The target was the ribonuclease VapC from Leptospira.

Target sequence: MLIDSDVLIDYLRGYEKAIGWLHSISEPISISGYSYFELVEGCRNTKDLQRLEKFISVFEVLWLEEKEIQHALSILKINKFKNGMGFIDCLIGQTCISYKRRLYTFNLKHYKAFPGIKISKPYEK

Starting nanobody, numbered sequentially rather than by an antibody scheme: QVQLVESGGGLVQAGGSLRLSCAASGITVDDYNMAWYRQDPGKQRALVARILIMGATTYDDSVKGRFTISRDNAKNTVHLQMNSLKPEDTAVYYCNARIATAGLNYWGQGTQVTVSS

Nothing was measured in the lab, so every structure and every effect described here is a computed prediction.

## Round 1: R50Y

All told, the R50Y variant was predicted to bind the target more weakly than the starting nanobody. The swap replaced a flexible, positively charged side chain in the binder's CDR2 loop with a neutral aromatic one. Neither sequence could be placed on the target with confidence, so there were no reliable contacts to explain the difference. The starting sequence remained the working design.

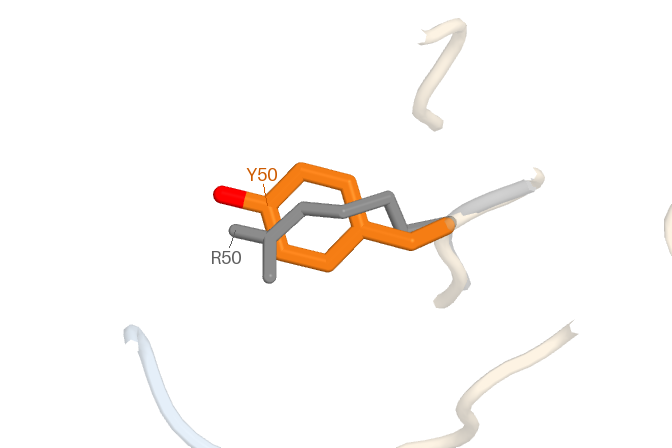
R50Y, with the old binder laid onto the new pose, the old side chain gray and the new one orange; target residues, blue in these close-ups, are too distant to be drawn here. Here and below, any dashes link polar atoms that lie close in one sampled model; a bond that most other predictions lack is treated as absent in the text.

## Round 2: R98H and I99T

With R98H and I99T together in CDR3, the modelled grip on the target tightened, and a credible pose emerged for the first time. The binder's H98 rested against H23, on a target helix. Its neighbor T99 made a backbone hydrogen bond to that same histidine and packed against the target's V58.

A compact ring and a small polar side chain may have let the loop settle closer than arginine and isoleucine had, although neither swap could be credited alone. Both entered the working design.

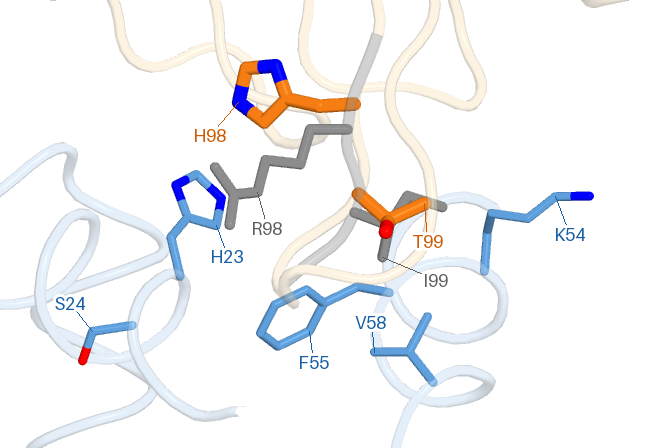
R98H and I99T, with target residues H23, S24, K54, F55 and V58.

## Round 3: I53V

The predicted effect of I53V on binding was unfavorable. In the working design, this CDR2 isoleucine lay against the target's K54 and F55, where a branched hydrocarbon could meet both the lysine's nonpolar stem and the aromatic ring. With valine, one carbon smaller, the pose became uncertain. At this stage the interface may have been too fragile to spare any packing, and I53 was retained.

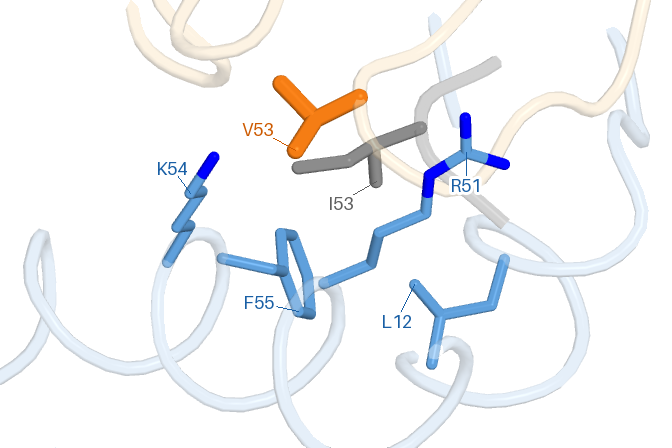
I53V, with target residues L12, R51, K54 and F55.

## Round 4: N33D and M54G

The variant carrying N33D and M54G was expected to bind more avidly than the working design. In CDR1, N33 had hydrogen-bonded to the target's Y11, whereas D33 bonded to and packed against both Y11 and H23. A carboxylate suits such a spot because it can accept hydrogen bonds from a tyrosine and a histidine at once. In CDR2, M54 had leaned on the target's L12, D48, R51 and L52, while G54 only grazed R51.

The binder also shifted. Its A102 and G103 gained backbone-to-backbone bonds with I25, in a target loop. In exchange, it lost the salt bridge from D30 to the target's R51, the packing of D31 on K54 and the bond from T99 to H23. Either swap could have driven this trade, and both were kept.

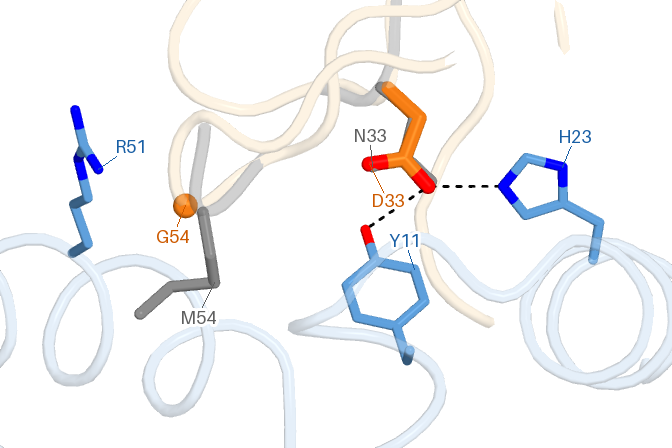
N33D and M54G, with the old binder laid onto the new pose and target residues Y11, H23 and R51.

## Round 5: D33G and L52F

Taken together, D33G and L52F were predicted to make binding far weaker, and no dependable pose remained. Glycine removed the carboxylate that had linked the target's Y11 and H23. Phenylalanine put a larger, rigid ring where the binder's L52, in CDR2, had nestled against the target's Y11 and I19. Both swaps thus altered partners of the same tyrosine, but their shares of the damage could not be separated. Neither was kept.

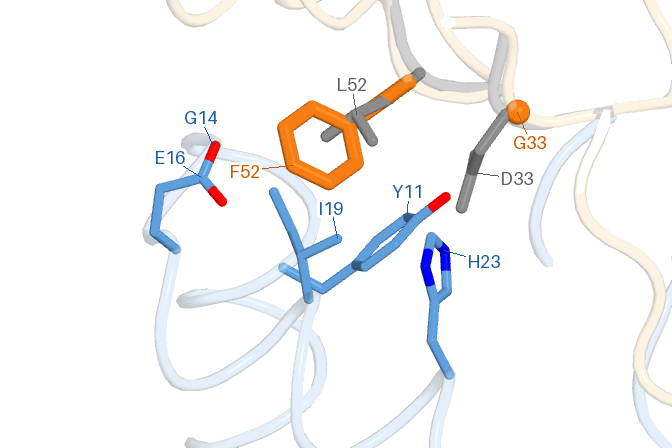
D33G and L52F, with the variant laid onto the earlier pose and target residues Y11, G14, E16, I19 and H23.

## Round 6: A100H

The computed grip of the A100H variant loosened. This CDR3 alanine had only brushed the target's Y11, L22, H23 and V58. Histidine reached further and packed against L22, V58 and F59, but the neighboring binder residue, T101, lost its own contact with F59. In this setting the ring seemed to compete with its neighbor for the same nonpolar patch. The working design kept A100.

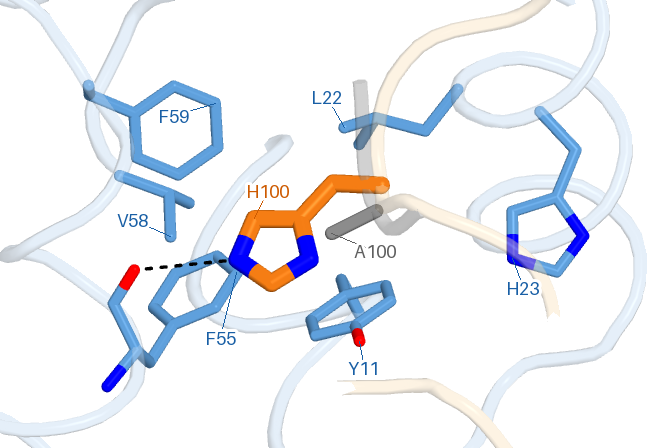
A100H, with target residues Y11, L22, H23, F55, V58 and F59.

## Round 7: A102G

A102G had a favorable effect on predicted binding. Alanine and glycine made the same backbone-to-backbone hydrogen bond from CDR3 to the target's I25, so the contacts did not explain the gain. Glycine can adopt backbone angles that strain other residues, which may have helped the loop lie against the target. G102 joined the working design.

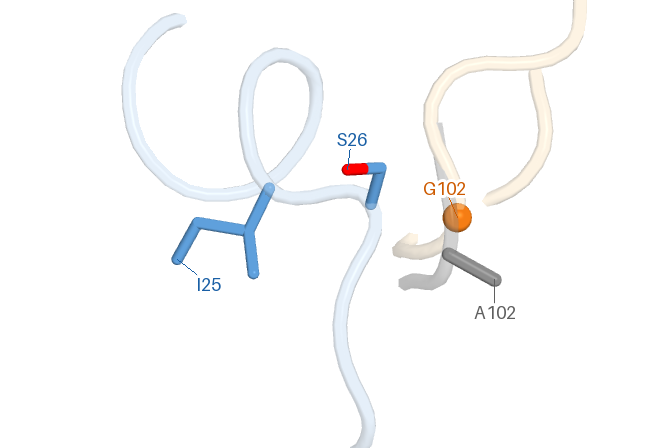
A102G, with target residues I25 and S26.

## Round 8: T101V

The T101V variant was predicted to hold the target more avidly than the working design. In CDR3, threonine had packed against the target's L22, I29 and F59, and valine now packed against I25, I29 and F59. The two side chains have nearly the same shape, but valine carries a methyl in place of the hydroxyl. That probably suited a hydrophobic patch whose side chains offered no hydrogen-bonding partner.

Elsewhere, the binder's D30 regained its salt bridge to R51, and I53 added packing on Y11 and a backbone bond to R51. G103 gave up its bond to I25. V101 was carried forward.

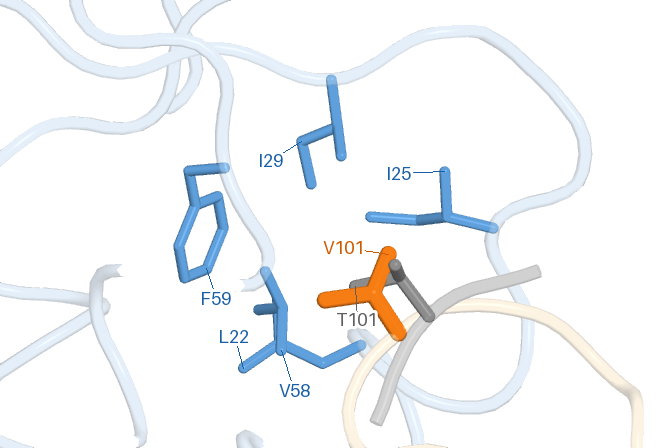
T101V, with target residues L22, I25, I29, V58 and F59.

## Round 9: G102R

On balance, the G102R variant was predicted to bind far more weakly. The binder's G102 had by now formed backbone bonds with both L22 and I25 of the target, and arginine kept only the one to I25. Although G103 picked up a bond to I25, the target's R51 lost its salt bridge with D30 and its backbone bond with I53.

The framework residue R71 also moved away from the like-charged R51, but any relief was evidently too little. A long side chain at this close backbone contact probably displaced the binder as a whole, and G102 stayed.

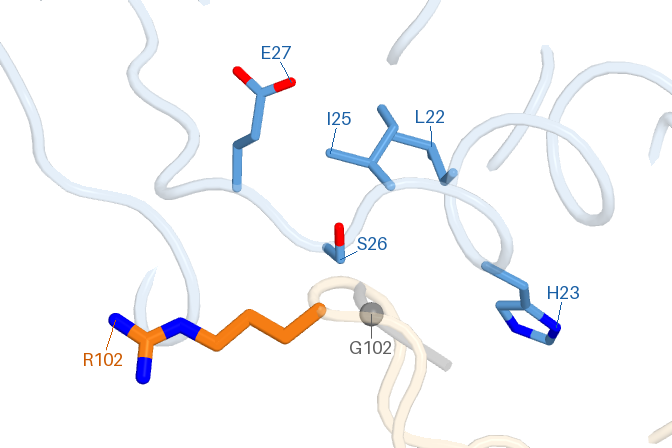
G102R, with target residues L22, H23, I25, S26 and E27.

## Round 10: D31A and L52K

With D31A and L52K, the modelled grip loosened sharply and the pose could no longer be trusted. Alanine removed the CDR1 charge that had formed a salt bridge with the target's K54. Lysine brought a charge to the spot where leucine had packed against the target's Y11 and I19. Losing an ion pair or burying a charge could each have been costly, and the round did not distinguish them. Both swaps were discarded.

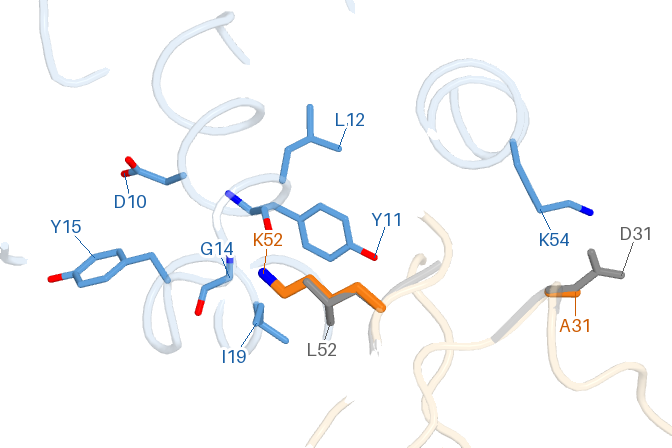
D31A and L52K, with the variant laid onto the earlier pose and target residues including Y11, I19 and K54.

## Round 11: H98L

The computed effect of H98L on binding was strongly unfavorable. Leucine still packed against the target's H23, as histidine had, so the local contacts explained little. Further away, the binder's D30 and I53 again lost their bonds to R51, and R71 drew back from it. The flat, polar histidine ring may have positioned CDR3 in a way that leucine could not. H98 remained in the working design.

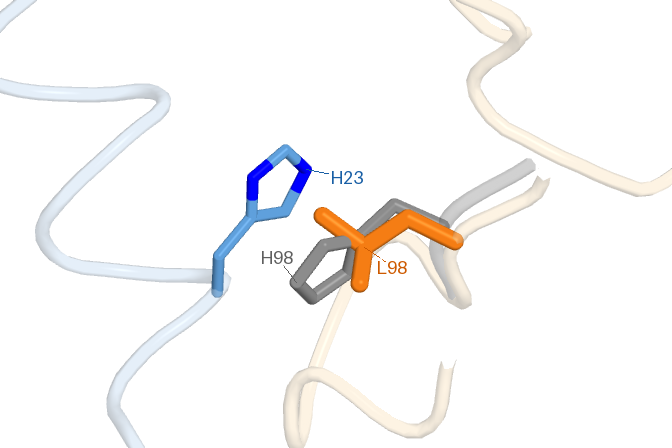
H98L, with target residue H23.

## Round 12: I53V and A100H

The variant combining I53V and A100H was expected to bind more avidly than the working design. The binder's V53 kept the packing on K54 and F55 and the backbone bond to R51, while its packing on Y11 gave way to a backbone bond. A100 had packed only on the target's F55, whereas H100 packed on Y11, F55 and V58 and hydrogen-bonded to the F55 backbone.

The binder also gained backbone bonds from D30 to R51, G54 to Y11 and T99 to H23. It lost the bonds from T58 to E16 and from G102 to I25.

Each swap had been a setback alone, in an earlier background. This time histidine sat toward Y11 and F55 rather than F59, where it could use both its ring and its polarity. The reversal could have come from the pairing or from the swaps accepted in between. Both entered the working design.

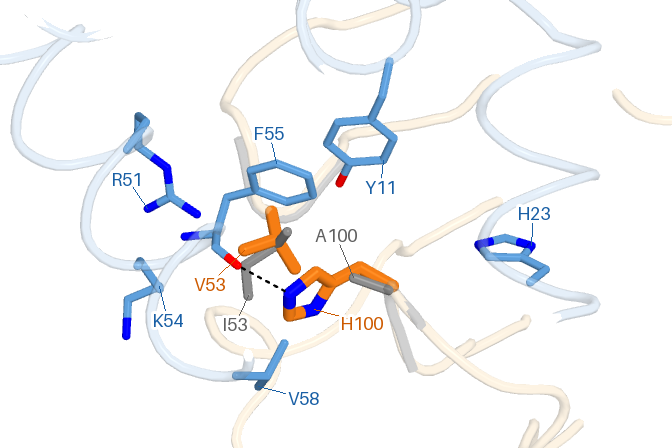
I53V and A100H, with target residues Y11, H23, R51, K54, F55 and V58.

## Round 13: G102A

Overall, the G102A variant was predicted to bind more weakly. Alanine preserved the backbone bond to the target's L22, but the binder's T99 and G103 both lost their backbone bonds to H23. In line with rounds 7 and 9, this suggested that even a methyl group at position 102 disturbed the fit of CDR3. Glycine was retained.

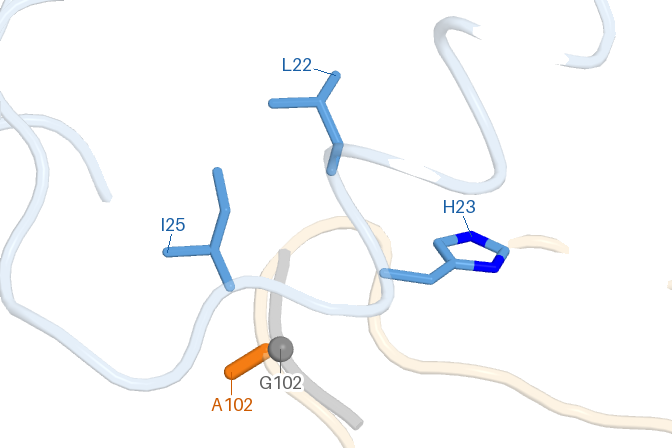
G102A, with target residues L22, H23 and I25.

## Round 14: D33E and G54V

The predicted grip slackened with D33E and G54V. Glutamate, though longer, made the same kinds of contact with the target's Y11 and H23 as aspartate had. Valine gained packing on L12, R51 and F55 but lacked glycine's backbone bond to Y11.

The binder's V53 also lost its bond to Y11, D30 its backbone bond to R51, and R50 its packing on E16, while T58 regained a bond to E16. Bulk at position 54 may have pushed the CDR2 backbone away, though glutamate could have contributed too. Neither swap was kept.

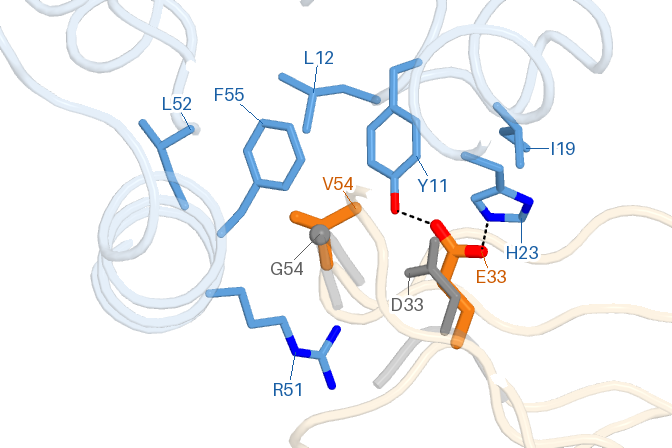
D33E and G54V, with target residues including Y11, L12, H23, R51 and F55.

## Round 15: L52P

The modelled effect of L52P on binding was highly unfavorable. The binder's leucine had spanned the target's Y11 and I19, but proline reached only Y11. R50 lost its packing on E16, and D30 lost both its salt bridge and its backbone bond to R51. Proline's short reach and constrained backbone probably spoiled the fit of CDR2, so L52 stayed.

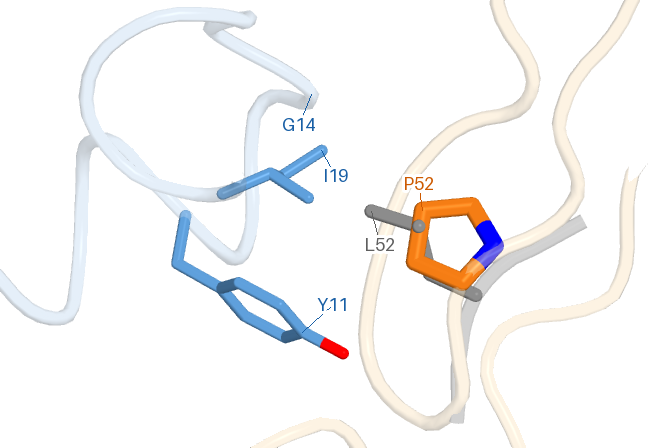
L52P, with target residues Y11, G14 and I19.

## What the predictions favored

The best design was the one from round 12, carrying N33D, I53V, M54G, R98H, I99T, A100H, T101V and A102G. It had a confidently modelled interface and was predicted to bind far better than the starting nanobody.

Final sequence: QVQLVESGGGLVQAGGSLRLSCAASGITVDDYDMAWYRQDPGKQRALVARILVGGATTYDDSVKGRFTISRDNAKNTVHLQMNSLKPEDTAVYYCNAHTHVGGLNYWGQGTQVTVSS

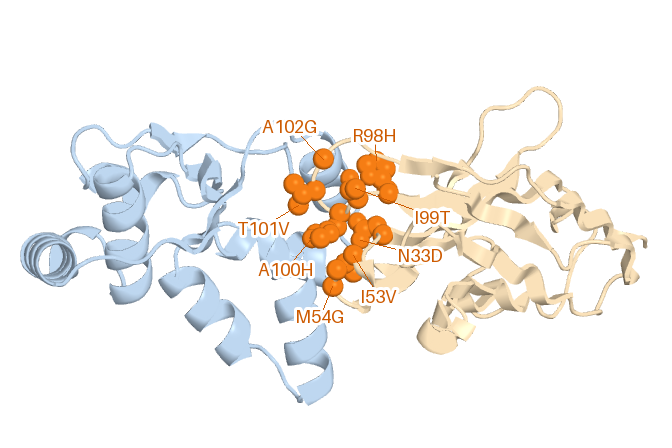
The final complex, with the target pale blue, the binder pale orange and side chains that differ from the start shown as orange spheres.

On this largely helical face of VapC, the predictions favored a binder that gathered around the target's Y11 and H23. A carboxylate at binder position 33 bridged the two, leucine at 52 covered Y11 and I19, and histidine at 98 lay against H23. Nonpolar valine at 101 suited the patch of I25, I29, V58 and F59. Valine at 53 and histidine at 100 met F55, but were favored only when introduced together into a more developed interface.

Complementary charges completed the modelled fit, with the binder's D30 and D31 facing the target's R51 and K54, and its R50 facing E16. Close backbone contact favored glycine at 102 and, less certainly, at 54, while T99 and G103 made backbone bonds to H23.

The predictions argued against any side chain at 102, leucine at 98 and proline at 52. Paired swaps also cast doubt on an aromatic or charged residue at 52, bulk at 54, and removal of the acids at 31 and 33. Extra packing was not enough when it cost hydrogen bonds and contacts nearby.